# A minibinder against a bacterial chorismate mutase

An arginine sat in a loop of the target, chorismate mutase from Rhodospirillales, offering a charged tip for polar partners and a long stem for packing.

Target sequence: MPDNAPSLDELRREIDRLDDNIQDLLIQRTAAVERIGALKGDDTIYLRPGRQAEILRRLVARHHGRYPRVALIRLWNEMMGALVALQGPFTLAVYMPERGAGYLELARDQYGAYTPCTPFRSVGQVVRAVADGAATVGILPMPDREGVEPWWMTLTGESGDVPRVIARLPFAGPGIGRGDGTEAVAIARMPQEQTGCDRSWLVLETGDDVSRARLRSALAAAGLEPTQLAATEKSGDAWLHLAEISTFVAPDDRRVGLLLDRRQPVKRAVVLGGYAVPLRADDLND

Starting minibinder: DREERLRRAAEKYLRFQERYRRGRGFDDDDDDDFFLSDEDFRELYRYFQQQPGYRNLYDFTQNYLR

A model of the two together, with the target as the first chain:
């Protein structure tokens, strides 16, 4: 068996060949992505949050080697961010209320380390940057985080310029990857994409004295099972409630109409978008 | 004046990008003057939109400050 042991030079040549193959496949993938983009025309947003989630889920599920799954996710995120930027403008607006808040790291890990970004001290600035088209994606704190200004209330308009929630970060789930377990929401001027394992958010407008139990009952009766009622805020003479729904809810979802067609307490409902459910720690274990 | 304000805004924007791209954190010894006010960012962005040939604000500010 000693005569069959590879030399250092032989192992280095094998690595060089593997690196060449990886580079060639990256070139081929780039060409395929560009052909797909050409089918969609000039006015298309090239970011595909649902497809990104589906790709990552599939690769993680089929992975059986020693390469760490968290590193695999980072590798694909960096590549996909670079390819989005190749196809068209791609920039970030990031909530940074203070140095070291963690949102910049989340944005970088998801959308690429070289993607240009602008830090803002307030959530309102992030929302405005996305709504004005100055940034493609905005990175915001979770809406139920203590002390967070209710940015979700500014997304209740229905024009095409109003941003929607498109992702939850990190896709590897809380407590995995870099940072201190901080989570974030991504917003963009595009609808949430369905992936088959999703959560969606609704803003519900009611009058005074509507209990959380009554809201949950109204949602359940419409087939919009809530996972939580994340926030409640007064707006003028009305109350706005942020509800997370256990499934994907399209902007024109018939169940939203059922919520409004009954003698129910909900006067208005707006679909804010949502996210593909992030991978869990069990998904990332060897 | 307006041009001077735009140049300062562009400098703040670019300083942040360069630090961000290097992967360095922001520590207590760094100059804090890289956050843009909402008005300064909007004016810089509007000015960029009037300039042909740039794909994003980052590419524009790199050229604008040369």
């Amino acid at each position: 068996m000693p005569d069959n042991a590879p030399s250092l030079d032989e192992l280095r040549r094998e690595i060089d060949r593997l690196d060449d193959n990886i580079q060639d496949l990256l070139i081929q993938r780039t060409a395929a992505v560009e052909r797909i983009g050409a089918l969609k025309g000039d006015d298309t947003i090239y970011l595909r949050p649902g497809r990104q989630a589906e790709i990552l889920r599939r690769l993680v599920a089929r992975h059986h080697g020693r390469y760490p799954r968290v590193a695999l996710i980072r590798l694909w995120n960096e590549m996909m961010g670079a390819l989005v930027a190749l196809q068209g403008p791609f920039t970030l607006a990031v909530y940074m209320p203070e140095r070291g808040a963690g949102y910049l790291e989340l944005a970088r890990d998801q959308y690429g380390a070289y993607t240009p970004c602008t830090p803002f001290r307030s959530v309102g600035q992030v929302v405005r940057a996305v709504a004005d088209g100055a940034a493609t994606v905005g990175i915001l704190p979770m809406p139920d985080r203590e002390g967070v200004e209710p940015w979700w209330m500014t997304l209740t308009g229905e024009s095409g310029d109003v941003p929607r929630v498109i992702a939850r970060l990190p896709f590897a789930g809380p407590g995995i990857g870099r940072g201190d377990g901080t989570e974030a929401v991504a917003i963009a001027r595009m609808p949430q994409e369905q992936t088959g394992c999703d959560r969606s958010w609704l803003v519900l407008e009611t009058g005074d004295d509507v209990s959380r139990a009554r809201l949950r009952s109204a949602l359940a009766a419409a087939g919009l099972e809530p996972t939580q009622l994340a926030a409640t805020e007064k707006s003028g003479d009305a109350w706005l409630h942020l509800a997370e729904i256990s499934t994907f809810v399209a902007p024109d979802d018939r169940r939203v109409g059922l919520l409004l067609d009954r003698r129910q307490p909900v006067k208005r409902a707006v679909v804010l978008g949502g996210y593909a459910v992030p991978l869990r720690a069990d998904d990332l274990n060897d | 004046d307006r041009e001077e304000r735009l140049r300062r805004a562009a400098e703040k924007y670019l300083r942040f990008q360069e630090r961000y791209r290097r992967g360095r954190g922001f520590d207590d010894d760094d100059d804090d003057d890289f956050f843009l006010s909402d008005e300064d960012f909007r004016e810089l962005y509007r000015y960029f939109q009037q300039q042909p040939g740039y794909r994003n604000l980052y590419d524009f500010t790199q050229n604008y400050l040369r």

All structures and binding effects described here were predicted by computation, and none was measured. Each mutant was compared with the baseline, the best design up to that point. The binder had 66 residues, so all higher numbers belong to the target.

## The binder's helices and loops

The first mutant combined F16R in helix 1, L36Q in a loop and F41M in helix 2. The starting design had no reliable placement on the target, so the old residues had no assignable partners. The mutant ranked worse. Its placement was also uncertain, leaving no contacts to explain why.

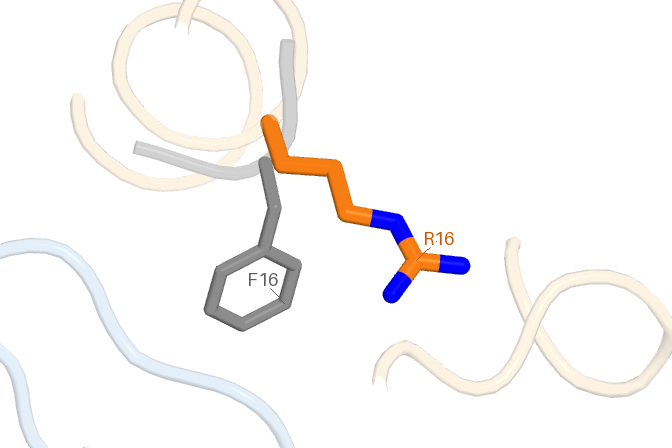
F16R, with the old binder laid onto the new pose, the old side chain gray and the new orange; target residues, otherwise blue, are too distant to be drawn. Here and below, any dashes link polar atoms that lie close in one sampled model; only those that persist from model to model count as bonds in the text.

The loop replacements G23Q and F35M came next, with Y45M in helix 2. This mutant also ranked worse, again without a dependable pose to interpret.

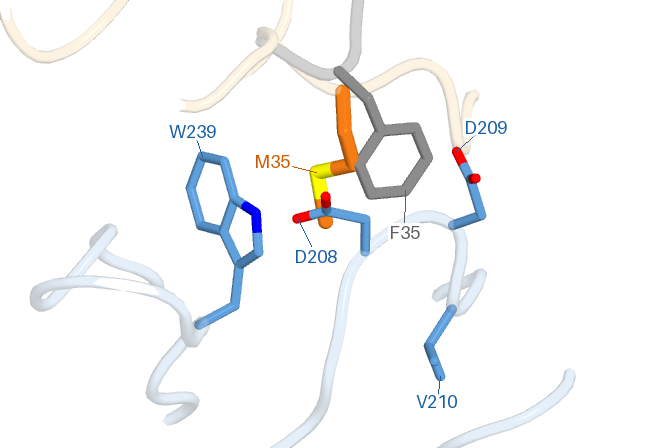
F35M near target D208, D209, V210 and W239, with the old binder laid onto the new pose.

R55Y exchanged a charged loop residue for an aromatic one. It ranked worse, and the docking remained unresolved.

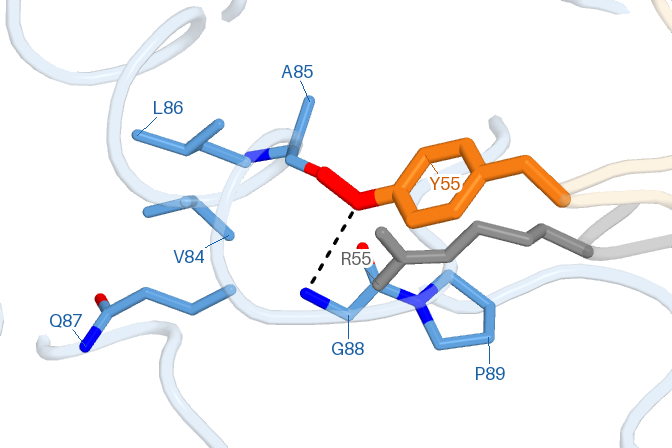
R55Y beside the target stretch from V84 to P89.

## Helix 1 and the surface around target C117

Q17N shortened an amide side chain in helix 1 by one carbon. The mutant ranked better and became the baseline. A credible pose emerged, with N17 resting against target P116 and hydrogen-bonding to the backbone of C117. The shorter side chain probably placed its amide at a suitable distance while letting the helix approach closely.

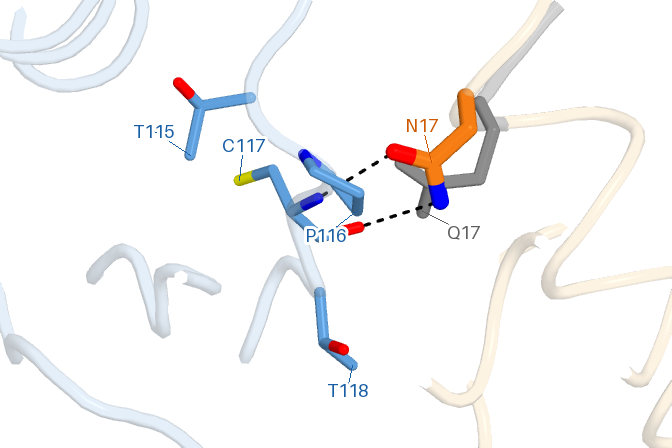
Q17N beside target T115, P116, C117 and T118.

Y20L in helix 1 was paired with D31F in the acidic loop. Y20 had lain against target L104, R108 and C117, its backbone hydrogen-bonded to R108, while D31 had only grazed R99. The pair ranked better, and both were carried forward. L20 preserved the tyrosine's contacts, and F31 spread over M96, E98 and R99. Elsewhere, binder Y45 gained packing against G133, and F26 left L104. Covering the target loop with a ring plausibly helped, though neither replacement was tested alone.

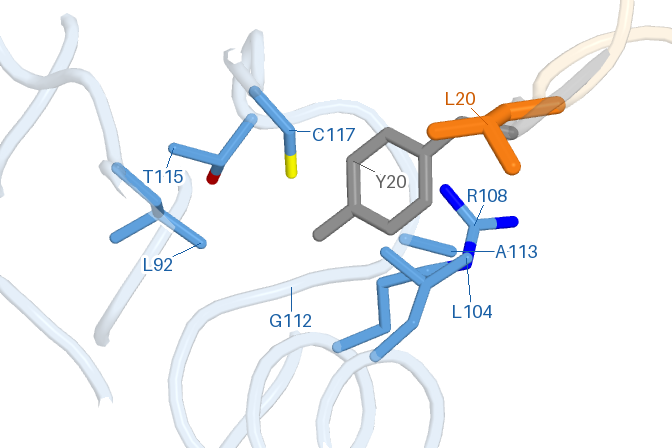
Y20L among target residues including L104, R108 and C117.

## The interface margins

Y13E, F34L and Y45F were made together. Y13 had brushed target P116, C117 and T118, and F34 had brushed P119. Y45 had sat against G133 and A134, hydrogen-bonding to the G133 backbone. The mutant ranked far worse and could no longer be placed reliably. The added charge, the lost ring or the missing hydroxyl could each have contributed.

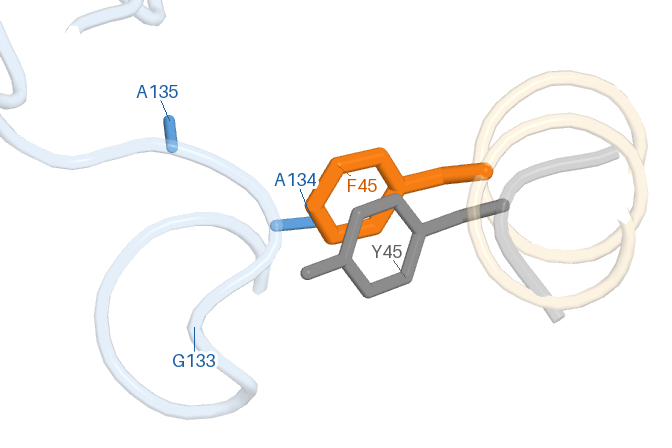
Y45F near target G133, A134 and A135, with the mutant laid onto the earlier pose.

The next mutant carried R21W, D27E and F31N. R21 had packed against target Y114 and hydrogen-bonded to its backbone, D27 had skimmed R99, and F31 had covered M96, E98 and R99. The ranking was far worse. W21 lay against Y114 and P116 and bonded to the A113 backbone, E27 still skimmed R99, and N31 found no lasting partner. Binder F16 lost M96, although R55 gained a hydrogen bond to the A85 backbone. Reduced nonpolar cover over M96 was one likely cost.

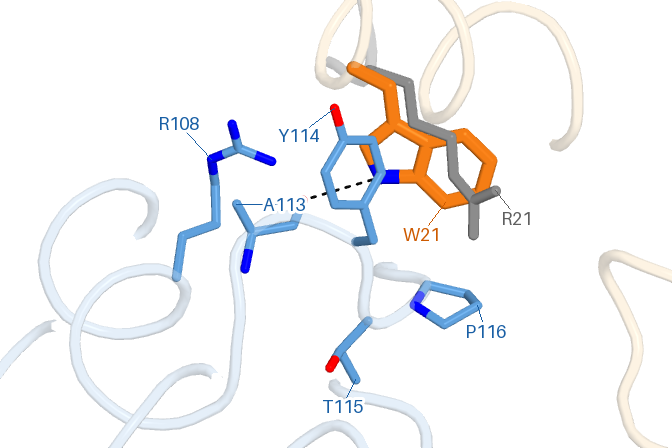
R21W beside target R108, A113, Y114 and P116.

D27A and R55D altered two loop residues that made only glancing contacts, D27 with target R99 and R55 with A85 and P89. Together they ranked worse. A27 still grazed R99 and D55 grazed P89, so the contacts explained little.

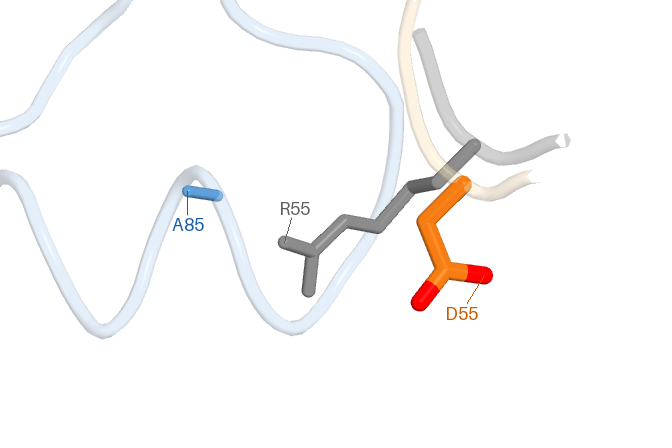
R55D beside target A85.

## The binder's acidic loop and its neighbors

F34L was then made alone, replacing the ring that lightly touched target P119. It ranked far worse. The pose shifted, leaving L34 just touching E149, and binder L20 lost its packing with C117, F26 its packing with R99, and D38 its hydrogen bond to Q125. In this baseline, the ring may have shaped the binder's loop despite having little direct contact with the target.

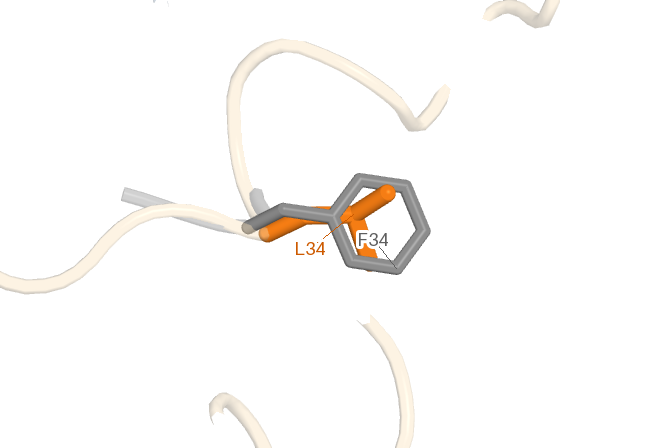
F34L, with the old binder laid onto the new pose and no target residue near enough to draw.

F26Y, F35E and D38Q followed. F26 had leaned on target R99 and hydrogen-bonded to it through its own backbone, while F35 had nestled among M96, P119, F120 and R121. D38 had packed against Q125, hydrogen-bonded to it and formed a salt bridge with R128. This combination ranked far worse, with no trustworthy pose. Putting a carboxylate on a largely nonpolar patch while neutralizing a salt-bridge partner offered two possible reasons.

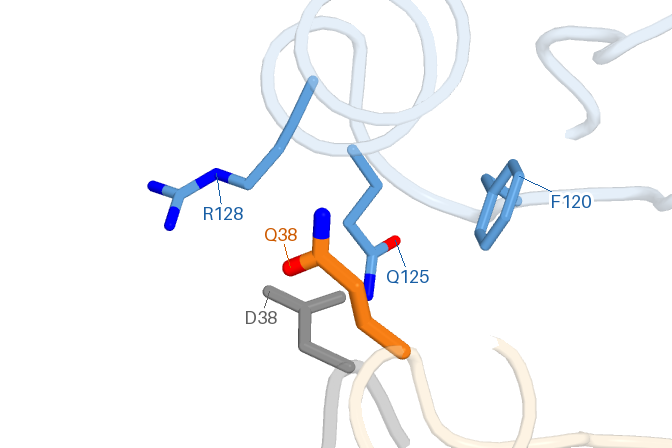
D38Q beside target F120, Q125 and R128.

F26L and F31D removed two rings from the loop, one that had rested on target R99 and one that had covered M96, E98 and R99. The result ranked worse. L26 settled against M96, D31 made only a backbone hydrogen bond to R99, and binder D28 lost its salt bridge with R99. This fitted a preference for a ring at position 31 without isolating it.

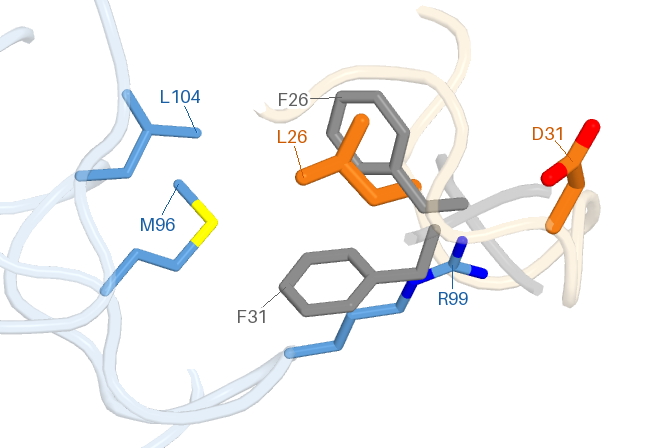
F31D and F26L near target M96, R99 and L104, with the old binder laid onto the new pose.

## From target P116 to A134

N17F replaced the amide that touched target P116 and hydrogen-bonded to the C117 backbone. It ranked far worse, and the placement became uncertain again. Phenylalanine's side chain could not supply that bond and was probably too bulky for a site where even glutamine had fared worse than asparagine.

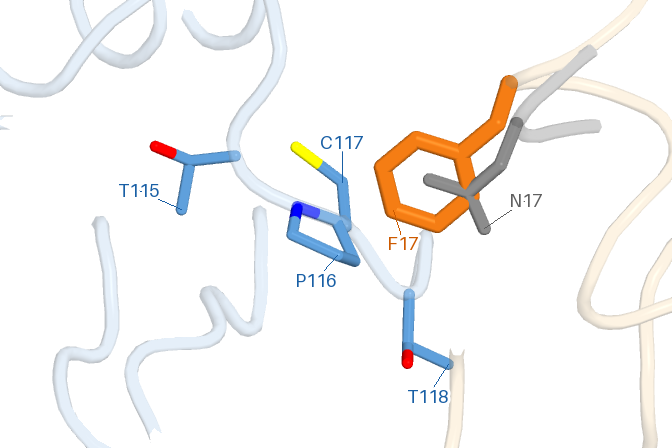
N17F near target T115 through T118, with the mutant laid onto the earlier pose.

F34W enlarged the ring at the edge of target P119. The mutant ranked far worse. It adopted a different pose, with W34 against V127, R128 and T154. Aromatic character alone was apparently not enough to preserve the baseline's arrangement.

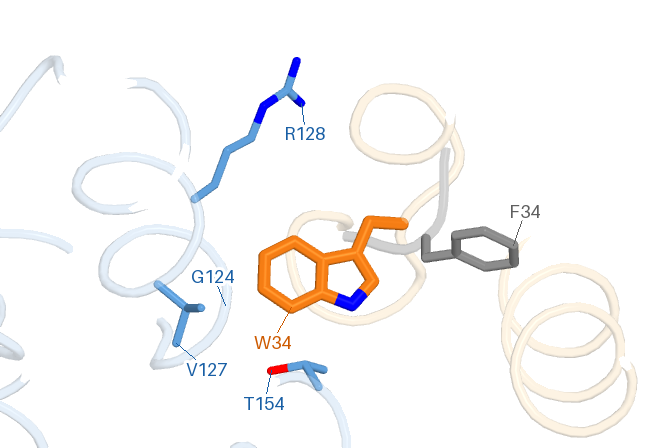
F34W near target G124, V127, R128 and T154, with the old binder laid onto the new pose.

Another mutant joined D29E, F34L and D38E. D29 had lacked a consistent partner, F34 had grazed target P119, and D38 had engaged Q125 and R128. It ranked better, and all three replacements entered the baseline. The E29 backbone hydrogen-bonded to R99, L34 met M96, and E38 lay along R128, keeping the salt bridge. Binder F31 also reached P97 and R121, while F16 lost C117, F26 its packing with R99, and D28 its salt bridge. Since F34L alone had ranked far worse, the longer acids, singly or together, probably allowed a loop arrangement that accommodated leucine.

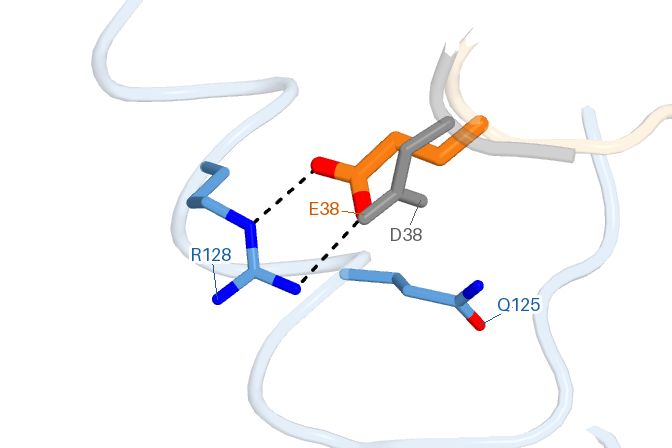
D38E beside target Q125 and R128.

F35M and Y45L exchanged two rings for nonaromatic side chains. F35 had contacted target M96, P119, F120 and R121, and Y45 had engaged G133 and A134. The pair ranked far worse. M35 no longer reached M96, and L45 touched only A134, without the hydrogen bond to G133. Binder F26 regained packing with R99, but L20 lost C117, E29 its bond to R99, and F31 its contact with P97. Being nonpolar seemed insufficient at one or both positions.

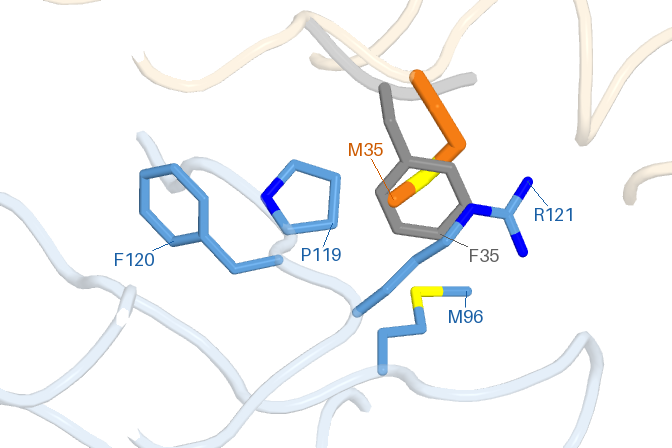
F35M among target M96, P119, F120 and R121.

N17L, R21W and F41T were combined. N17 and R21 had hydrogen-bonded to the target backbone at C117 and Y114, respectively, and F41 had spanned T118, F120 and A134. This mutant ranked far worse. L17 touched P116 and C117 without a hydrogen bond, W21 again bonded to the A113 backbone while resting on Y114 and P116, and T41 reached only F120. Some contacts returned elsewhere, including the salt bridge from binder D28 to R99, but L20 and E29 lost their backbone hydrogen bonds. Losing the N17 amide and the F41 ring were plausible costs, though W21 could have shared the blame.

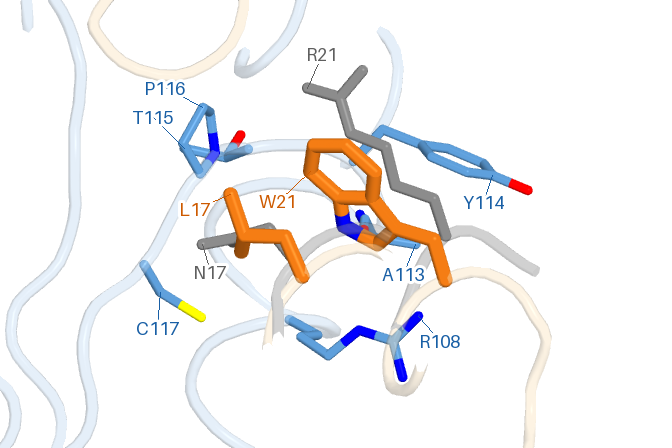
R21W and N17L near target R108, A113, Y114, P116 and C117.

## The whole interface

The best design carried Q17N, Y20L, D29E, D31F, F34L and D38E. It ranked far better than the start, and its interface was predicted with confidence.

Final sequence: DREERLRRAAEKYLRFNERLRRGRGFDDEDFDDLFLSEEDFRELYRYFQQQPGYRNLYDFTQNYLR

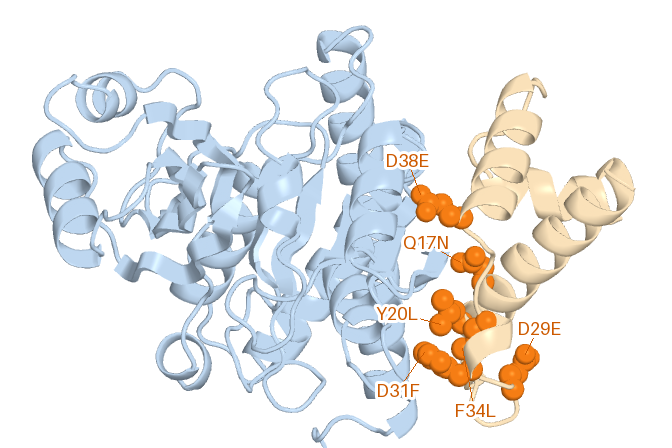
The final complex, with the target pale blue, the binder pale orange and side chains that differ from the start as orange spheres.

On binder helix 1, the predictions favored a short amide at position 17, bonded to the target's C117 backbone. This was the only gain traced to a single replacement. Around it, the favored design had a ring at 16 against M96 and P119, a nonpolar side chain at 20 against L104, R108 and C117, and arginine at 21 against Y114.

In the binder's loop and helix 2, the predictions favored rings at 31 and 35 around target M96, phenylalanine at 41 over T118, F120 and A134, and tyrosine at 45 beside G133. Acids at 32 and 38 paired with R121 and R128, while the loop's backbone engaged R99. These preferences rested on grouped replacements or on contacts alone, so they were less certain.

The predictions disfavored bulky nonpolar side chains at 17, combinations that removed the rings at 31, 35, 41 or 45, and both mutants with tryptophan at 21. Position 34 depended on its surroundings: leucine or tryptophan alone moved the pose, and leucine was favored only alongside E29 and E38.